User: The target is RNA polymerase subunit sigma-70 from an unclassified Candidatus Latescibacteria.

Target sequence: MTISKDDRETFERMVDKYEKPIFNVVFRMVNDYEDAMDITQTTFVKAYENLHRYDPTHKFFSWLYKIAVNESLNHINKRKRSARLNRDFALGQKTPDEYFTQSETAEQIQDGLMALKFDYRVVVILRHFLSFSYREISEILGIPEKTTKSRLYTGRQQLRDVLVRQGYAR

Starting minibinder: MSEEVEDFVEKILEKATPEERELVEKIRELAAEKIEKGEMSESQAAAMFYRIQLRLRAARQFGGSAALIRYLKKVIRSLEA

Predicted complex (target, then binder):
């Protein structure tokens, strides 16, 4: 329950190291600046609250990214339920600040990512935007490496098909 | 309140603007009342203030002081309900 002052300071250094990468993966998954900020903060709060449950036989980044992915999925599921009830769909909120300045091509790819089912979207993001190895992705998602490879193959194909259909690629 | 909560509050107040400080002090007062009534645990208060600390860090790094003010007011409304 209570974490010592020294452990809190050590955890803050981990926040410094991982806050930006976590935000980037979350933003790619949910495509909304304010939602991504909230999910990122929830991720670190949950990591802090559950630090005593962290298994040091696994890499800390795998544990932290697993929390971030789970929180992103929870958010997406909550948004789907709210959209059904309210009829209005929340559109992705693009911030005008420079934190996520994107080219037209990057915006096209991001739109394509949002058309993928979550299981495919997440592996494509982790592999191609965060440069994780198949093994690292498997650790983060808790799935076998052959599943990671299969989902990446299918996910890349589906992304290409979506981009072609939307007129962004051939 | 616990040492953990007070450490988070201290770090918040070190970088808070006067307006943000006023709101955070109000949140601190409301949280203390909730803890006394048994409506909030020390652990829940710590998580709340840590989230506020993270929001403040983002506001200083990326801008968004107005968004931080709105967030703090939302927390106050939640605690007053």
């Amino acid at each position: 329950m209570t974490i010592s002052k020294d452990d809190r300071e050590t955890f803050e250094r981990m926040v410094d190291k991982y806050e930006k990468p976590i935000f980037n993966v979350v933003f790619r998954m949910v495509n909304d600046y304010e939602d991504a900020m909230d999910i990122t903060q929830t991720t670190f709060v949950k990591a802090y609250e559950n630090l005593h449950r962290y298994d040091p036989t696994h890499k800390f980044f795998s544990w932290l990214y697993k929390i971030a992915v789970n929180e992103s999925l929870n958010h997406i599921n909550k948004r789907k339920r709210s959209a059904r009830l309210n009829r209005d769909f929340a559109l992705g909120q693009k911030t005008p600040d420079e934190y996520f300045t994107q080219s037209e091509t990057a915006e096209q790819i991001q739109d394509g990512l949002m058309a993928l089912k979550f299981d495919y979207r997440v592996v494509v993001i982790l592999r191609h935007f965060l440069s994780f190895s198949y093994r690292e992705i498997s650790e983060i998602l808790g799935i076998p490496e052959k599943t990671t490879k299969s989902r990446l193959y299918t996910g890349r194909q589906q992304l290409r098909d979506v981009l072609v259909r939307q007129g962004y690629a051939r | 309140m616990s040492e953990e909560v007070e450490d988070f509050v201290e770090k918040i107040l070190e970088k808070a603007t006067p307006e943000e400080r006023e709101l955070v002090e109000k949140i601190r007062e409301l949280a203390a009342e909730k803890i006394e009534k048994g409506e909030m645990s020390e652990s829940q208060a710590a998580a709340m203030f840590y989230r506020i600390q993270l929001r403040l860090r983002a506001a200083r790094q990326f801008g968004g002081s107005a968004a931080l003010i709105r967030y703090l007011k939302k927390v106050i409304r939640s605690l007053e309900a």

Reply: Every structure here is predicted, and every binding outcome is computed from those structures rather than measured.

User: In the first round, does swapping the binder's Arg55 to Lys sacrifice binding strength?

Reply: No, predicted strength improves. On helix 3, lysine keeps arginine's salt bridge to the target's Asp38 and hydrogen bond to Gln41, though it nestles less against Gln41. Elsewhere, the binder's Phe62 leaves the target's Lys20. These contacts do not explain the gain. This variant becomes the parent sequence, the running best on which new swaps are made.

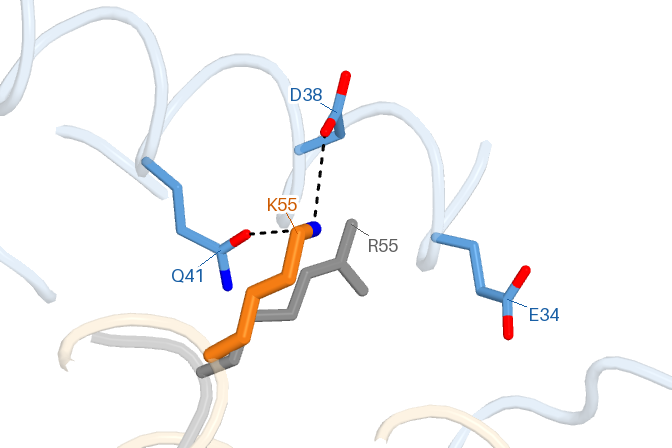
Arg55 to Lys near the target's Glu34, Asp38 and Gln41, with the old side chain gray, the new one orange and target residues blue. Throughout, dashed lines are the polar contacts of just the one model drawn; the discussion ignores those that don't recur across predictions.

User: How does Tyr50 to Phe affect the thermodynamic favourability of binding?

Reply: It is predicted to go up. This helix 3 ring still rests against the target's Phe11, Val45 and Tyr48, and now meets Phe44 too. Dropping the hydroxyl probably lets it settle better into that hydrophobic patch. Phe50 joins the parent sequence.

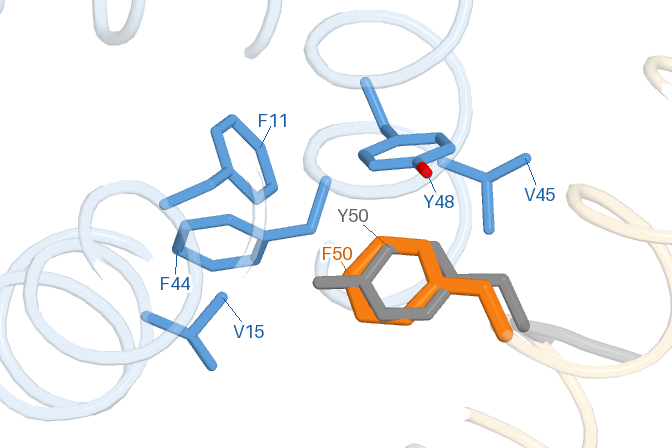
Tyr50 to Phe among the target's Phe11, Val15, Phe44, Val45 and Tyr48.

User: How does Ser43 to Lys alter recognition of the target?

Reply: Predicted recognition is essentially unchanged. Serine, on helix 3, hydrogen-bonds to the backbone of the target's Met1, whereas lysine only grazes Met1, Glu49 and His52. Neither arrangement seems to matter much, and Ser43 stays.

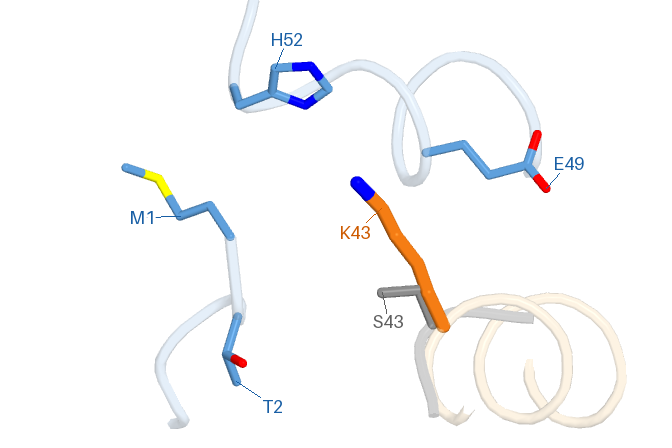
Ser43 to Lys beside the target's Met1, Thr2, Glu49 and His52.

User: Do Ala46 to Val, Ala47 to Ser and Phe62 to Gln together cost binding strength?

Reply: No, modelled strength improves. All lie on helix 3. Val46 reaches the target's Tyr48, where alanine had no lasting contact. Ser47 keeps alanine's contact with the target's Glu49 and adds a hydrogen bond to it. Position 62 trades phenylalanine's contact with the target's Met37 for a hydrogen bond to Tyr33. Any of these could help, so none takes the credit alone. All three enter the parent sequence.

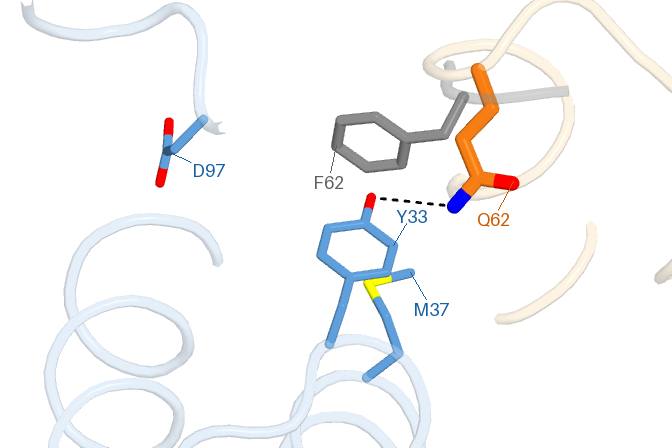
Phe62 to Gln near the target's Tyr33, Met37 and Asp97.

User: What does Lys11 to His do to the favourability of binding?

Reply: It is computed to go down. Lysine, on helix 1, forms a salt bridge with the target's Glu12. Histidine touches and hydrogen-bonds to both Glu12 and Arg8, but being mostly neutral, it loses the charge pairing. The binder's Glu4 also slips off the target's Arg8. Those losses apparently outweigh new contacts from the binder's Gln53 and Leu54 to the target's Glu12 and Val15, respectively. Lys11 stays.

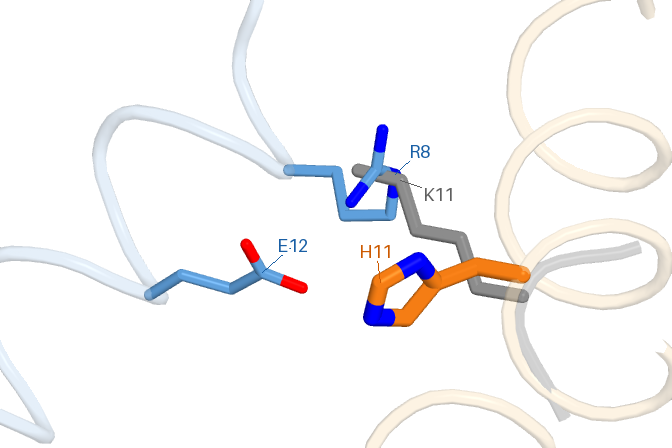
Lys11 to His beside the target's Arg8 and Glu12.

User: How does Ser65 to Asn change recognition?

Reply: It is about the same in the prediction. Neither side chain engages the target from this spot on helix 4, so the parent sequence keeps serine.

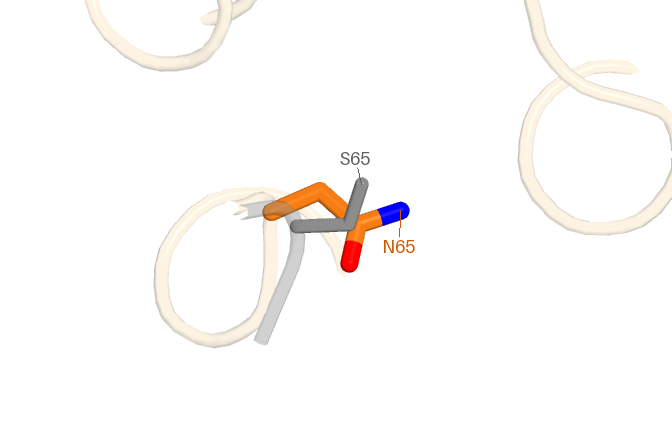
Ser65 to Asn, with no target residue close enough to draw.

User: Does Glu14 to Ala sacrifice binding strength?

Reply: No, predicted strength is preserved. This helix 1 glutamate has no regular partner on the target, and neither does alanine. The swap is not carried forward.

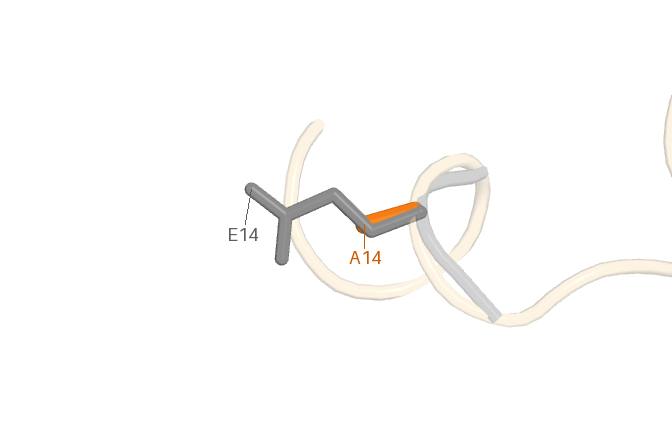
Glu14 to Ala, with no target residue nearby to show.

User: How is the favourability of binding affected by Tyr71 to His?

Reply: It is predicted to be largely unaffected. Both rings sit on helix 4, clear of the target, and Tyr71 remains.

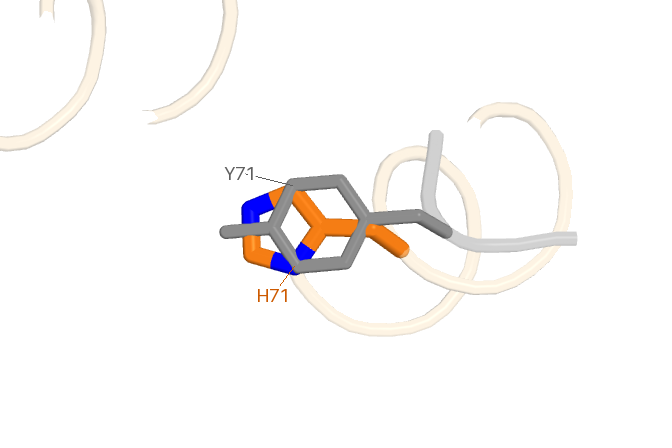
Tyr71 to His, too far from the target for its residues to appear.

User: How does Glu4 to Ser alter recognition?

Reply: Predicted recognition worsens sharply. Glutamate, early in helix 1, lies against the target's Arg8 and Tyr48 and hydrogen-bonds to the tyrosine. Serine merely brushes Ile3 and Arg8. Losing that hydrogen bond, along with a negative charge near the arginine, is a plausible cause. Glu4 stays.

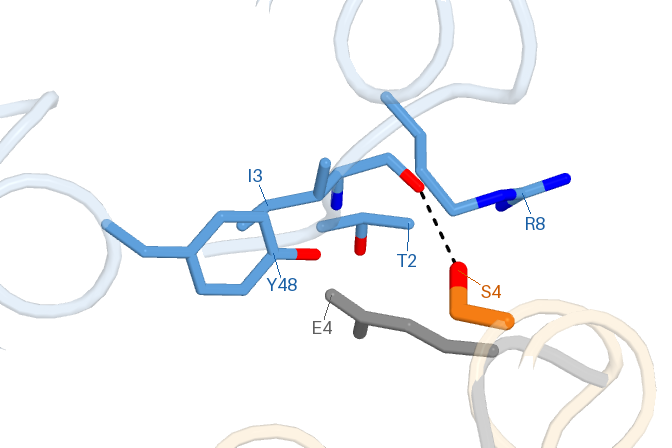
Glu4 to Ser near the target's Thr2, Ile3, Arg8 and Tyr48.

User: Do Glu4 to Arg, Val46 to Ala and Leu54 to Tyr together sacrifice strength?

Reply: Yes, predicted strength falls steeply, and the binder can no longer be placed reliably, so its new contacts are unknown. In the parent sequence, Glu4 and Val46 both meet the target's Tyr48, while Leu54 on helix 3 leans on Gln41. Charge repulsion from the target's Arg8, lost packing or a crowded ring could each contribute, but this round cannot separate them. None is kept.

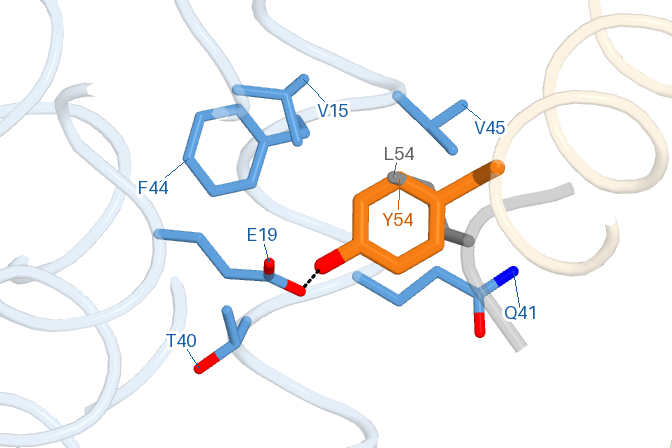
Leu54 to Tyr with the target's Val15, Glu19, Thr40, Gln41, Phe44 and Val45.

User: How do Ser43 to Lys, Tyr71 to His and Ser78 to Glu together affect favourability?

Reply: The computed favourability hardly moves. Ser43 has no persistent target contact in the current parent sequence, and lysine only skims the target's Glu49. Positions 71 and 78, on helix 4, stay out of the interface before and after. The parent sequence stands.

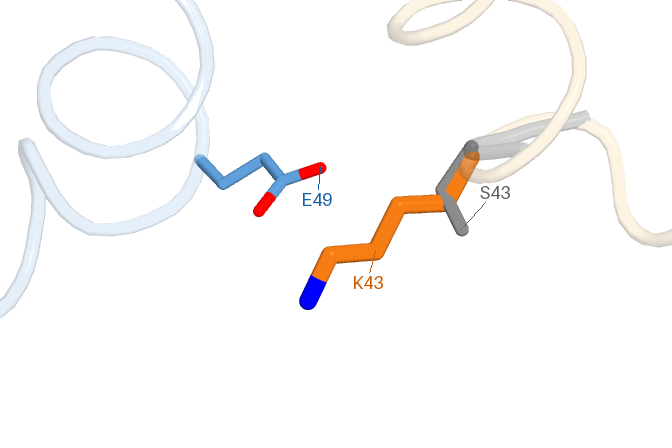
Ser43 to Lys beside the target's Glu49.

User: What does Thr17 to Asn do to recognition?

Reply: Modelled recognition is much the same. This loop position holds no contact with the target as either residue, so threonine stays.

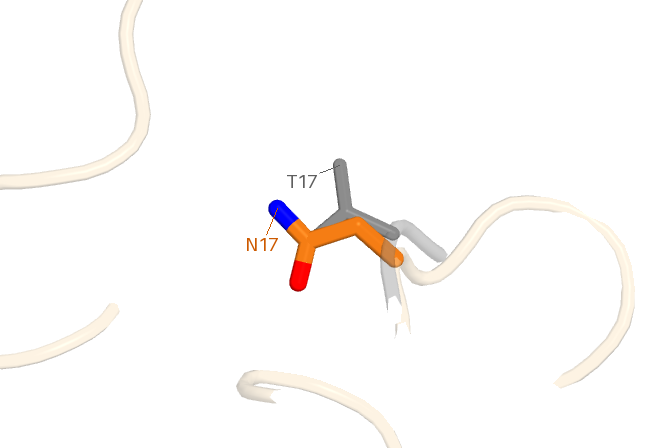
Thr17 to Asn, with no target residue within drawing range.

User: Does Ser78 to Glu alone cost binding strength?

Reply: No, strength is expected to be preserved. The added charge on helix 4 finds no target partner, just as serine finds none. The swap is left out.

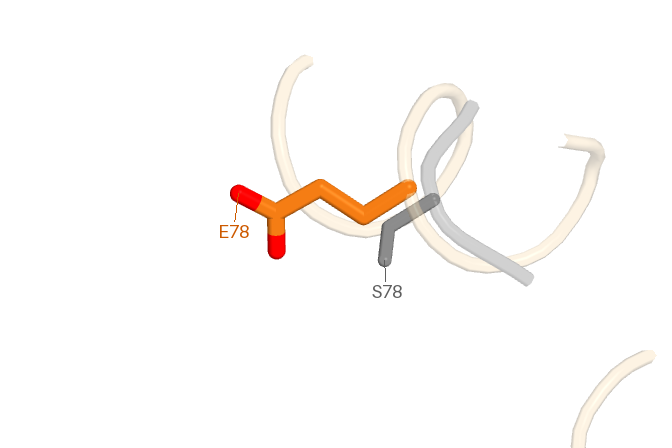
Ser78 to Glu, with no target residue near enough to include.

User: How does Asp7 to Glu affect the thermodynamics of binding?

Reply: Predicted favourability is about level. Either acid forms a salt bridge from helix 1 to the target's Arg8, suggesting that the extra length matters little. Asp7 remains.

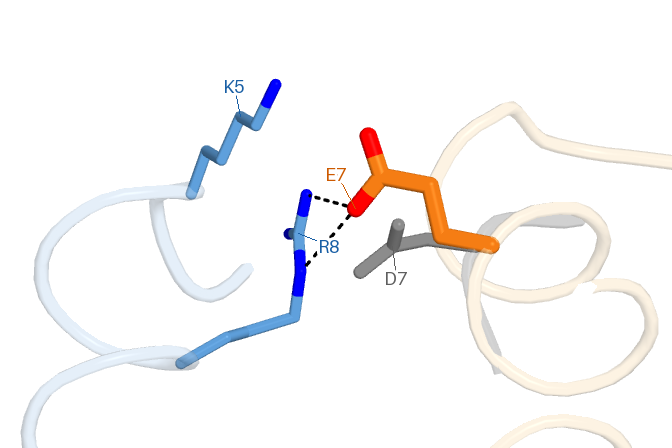
Asp7 to Glu beside the target's Lys5 and Arg8.

User: How do Phe50 to Asn, Leu54 to Arg and Arg57 to Tyr together alter recognition?

Reply: Recognition is predicted to be far worse, with no trustworthy bound arrangement to inspect. In the parent sequence, Phe50 covers the target's hydrophobic patch, Leu54 touches its Gln41, and Arg57 forms salt bridges with its Asp16 and Glu19. These helix 3 swaps replace nonpolar side chains with polar ones and remove the charge facing those acids. Any could be responsible, and all are dropped.

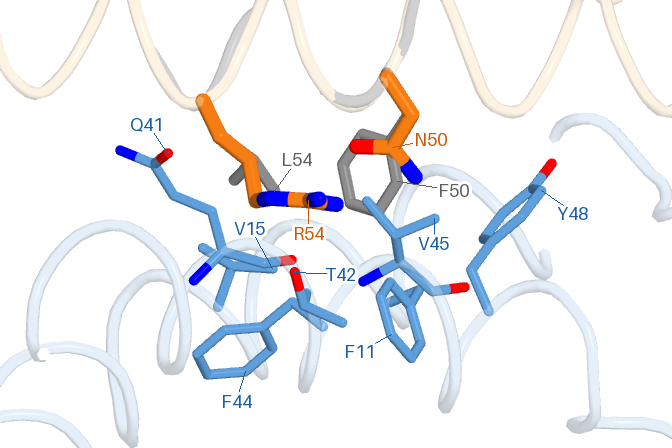
Leu54 to Arg and Phe50 to Asn, laid onto the earlier design's pose, with the target's Phe11, Val15, Gln41, Thr42, Phe44, Val45 and Tyr48.

User: Does Glu4 to Met sacrifice binding strength?

Reply: Yes, predicted strength drops greatly. Methionine still touches the target's Arg8 and Tyr48, and adds Ile3 and Asp7, but the hydrogen bond to Tyr48 is gone. The binder's Phe8 also leaves that tyrosine, and its Lys11 gives up the target's Glu12 salt bridge to sit against the like-charged Arg8. A new hydrogen bond from the binder's Gln53 to Glu12 does not compensate. Packing alone seems insufficient here, and Glu4 stays.

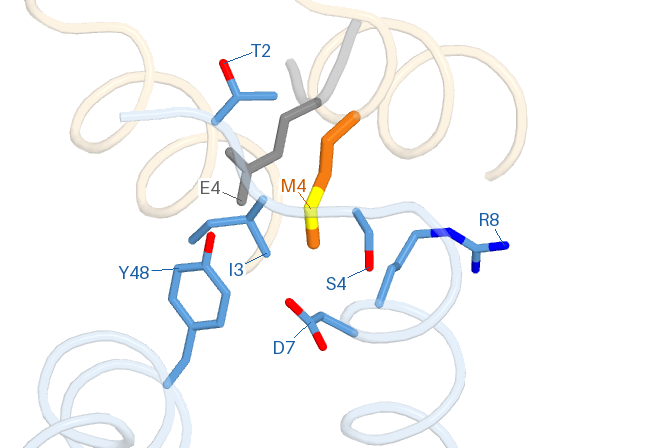
Glu4 to Met among the target's Thr2, Ile3, Ser4, Asp7, Arg8 and Tyr48.

User: How is favourability affected by Glu4 to Gln?

Reply: It goes down a long way in the prediction. Glutamine has nearly glutamate's shape, yet it leaves the target's Arg8 and Tyr48 to lie against Ile3 and hydrogen-bond to its backbone. The binder's Gln53 again bonds to the target's Glu12. Together with serine and methionine, this suggests that the charged carboxylate is what secures position 4. Glu4 is retained.

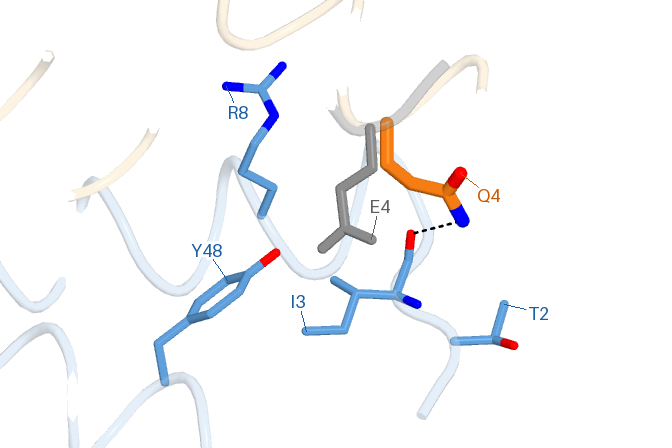
Glu4 to Gln near the target's Thr2, Ile3, Arg8 and Tyr48.

User: Which design comes out best, and what does this target want?

Reply: The best carries Ala46 to Val, Ala47 to Ser, Tyr50 to Phe, Arg55 to Lys and Phe62 to Gln. It is predicted to bind far better than the start, with a confidently modelled interface.

Final sequence: MSEEVEDFVEKILEKATPEERELVEKIRELAAEKIEKGEMSESQAVSMFFRIQLKLRAARQQGGSAALIRYLKKVIRSLEA

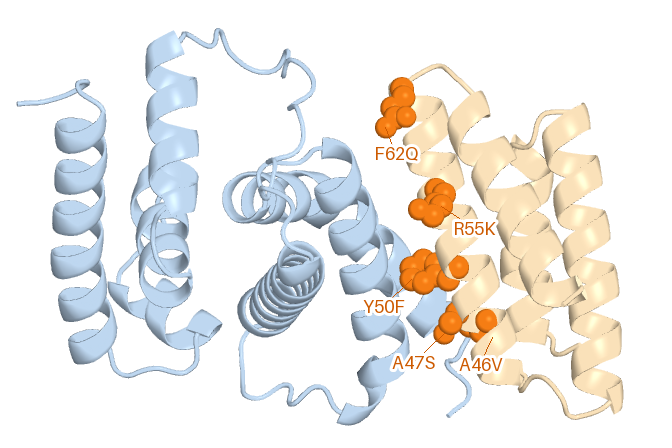
The final complex, with the target pale blue, the binder pale orange and side chains that differ from the start as orange spheres.

The predictions favor an interface carried by helices 1 and 3. On helix 1, they favor glutamate at position 4, meeting the target's Arg8 and Tyr48 alongside the binder's Phe8. Either acid serves at 7 opposite the target's Arg8, and lysine beats histidine at 11 opposite its Glu12.

On helix 3, they favor phenylalanine at 50 against the target's Phe11, Phe44, Val45 and Tyr48, and lysine at 55 for its Asp38 and Gln41. Val46, Ser47 and Gln62 are supported as a group. The binder's Arg51 meets the target's Thr42 and Val45, Leu54 meets Gln41, and Arg57 pairs with Asp16 and Glu19, though none is tested alone.

Swaps at binder positions 14, 17, 43, 65, 71 and 78 make little predicted difference. What the predictions argue against is removing the carboxylate at 4, weakening the charge at 11, or stripping the nonpolar character from 50 and 54 together with the charge at 57.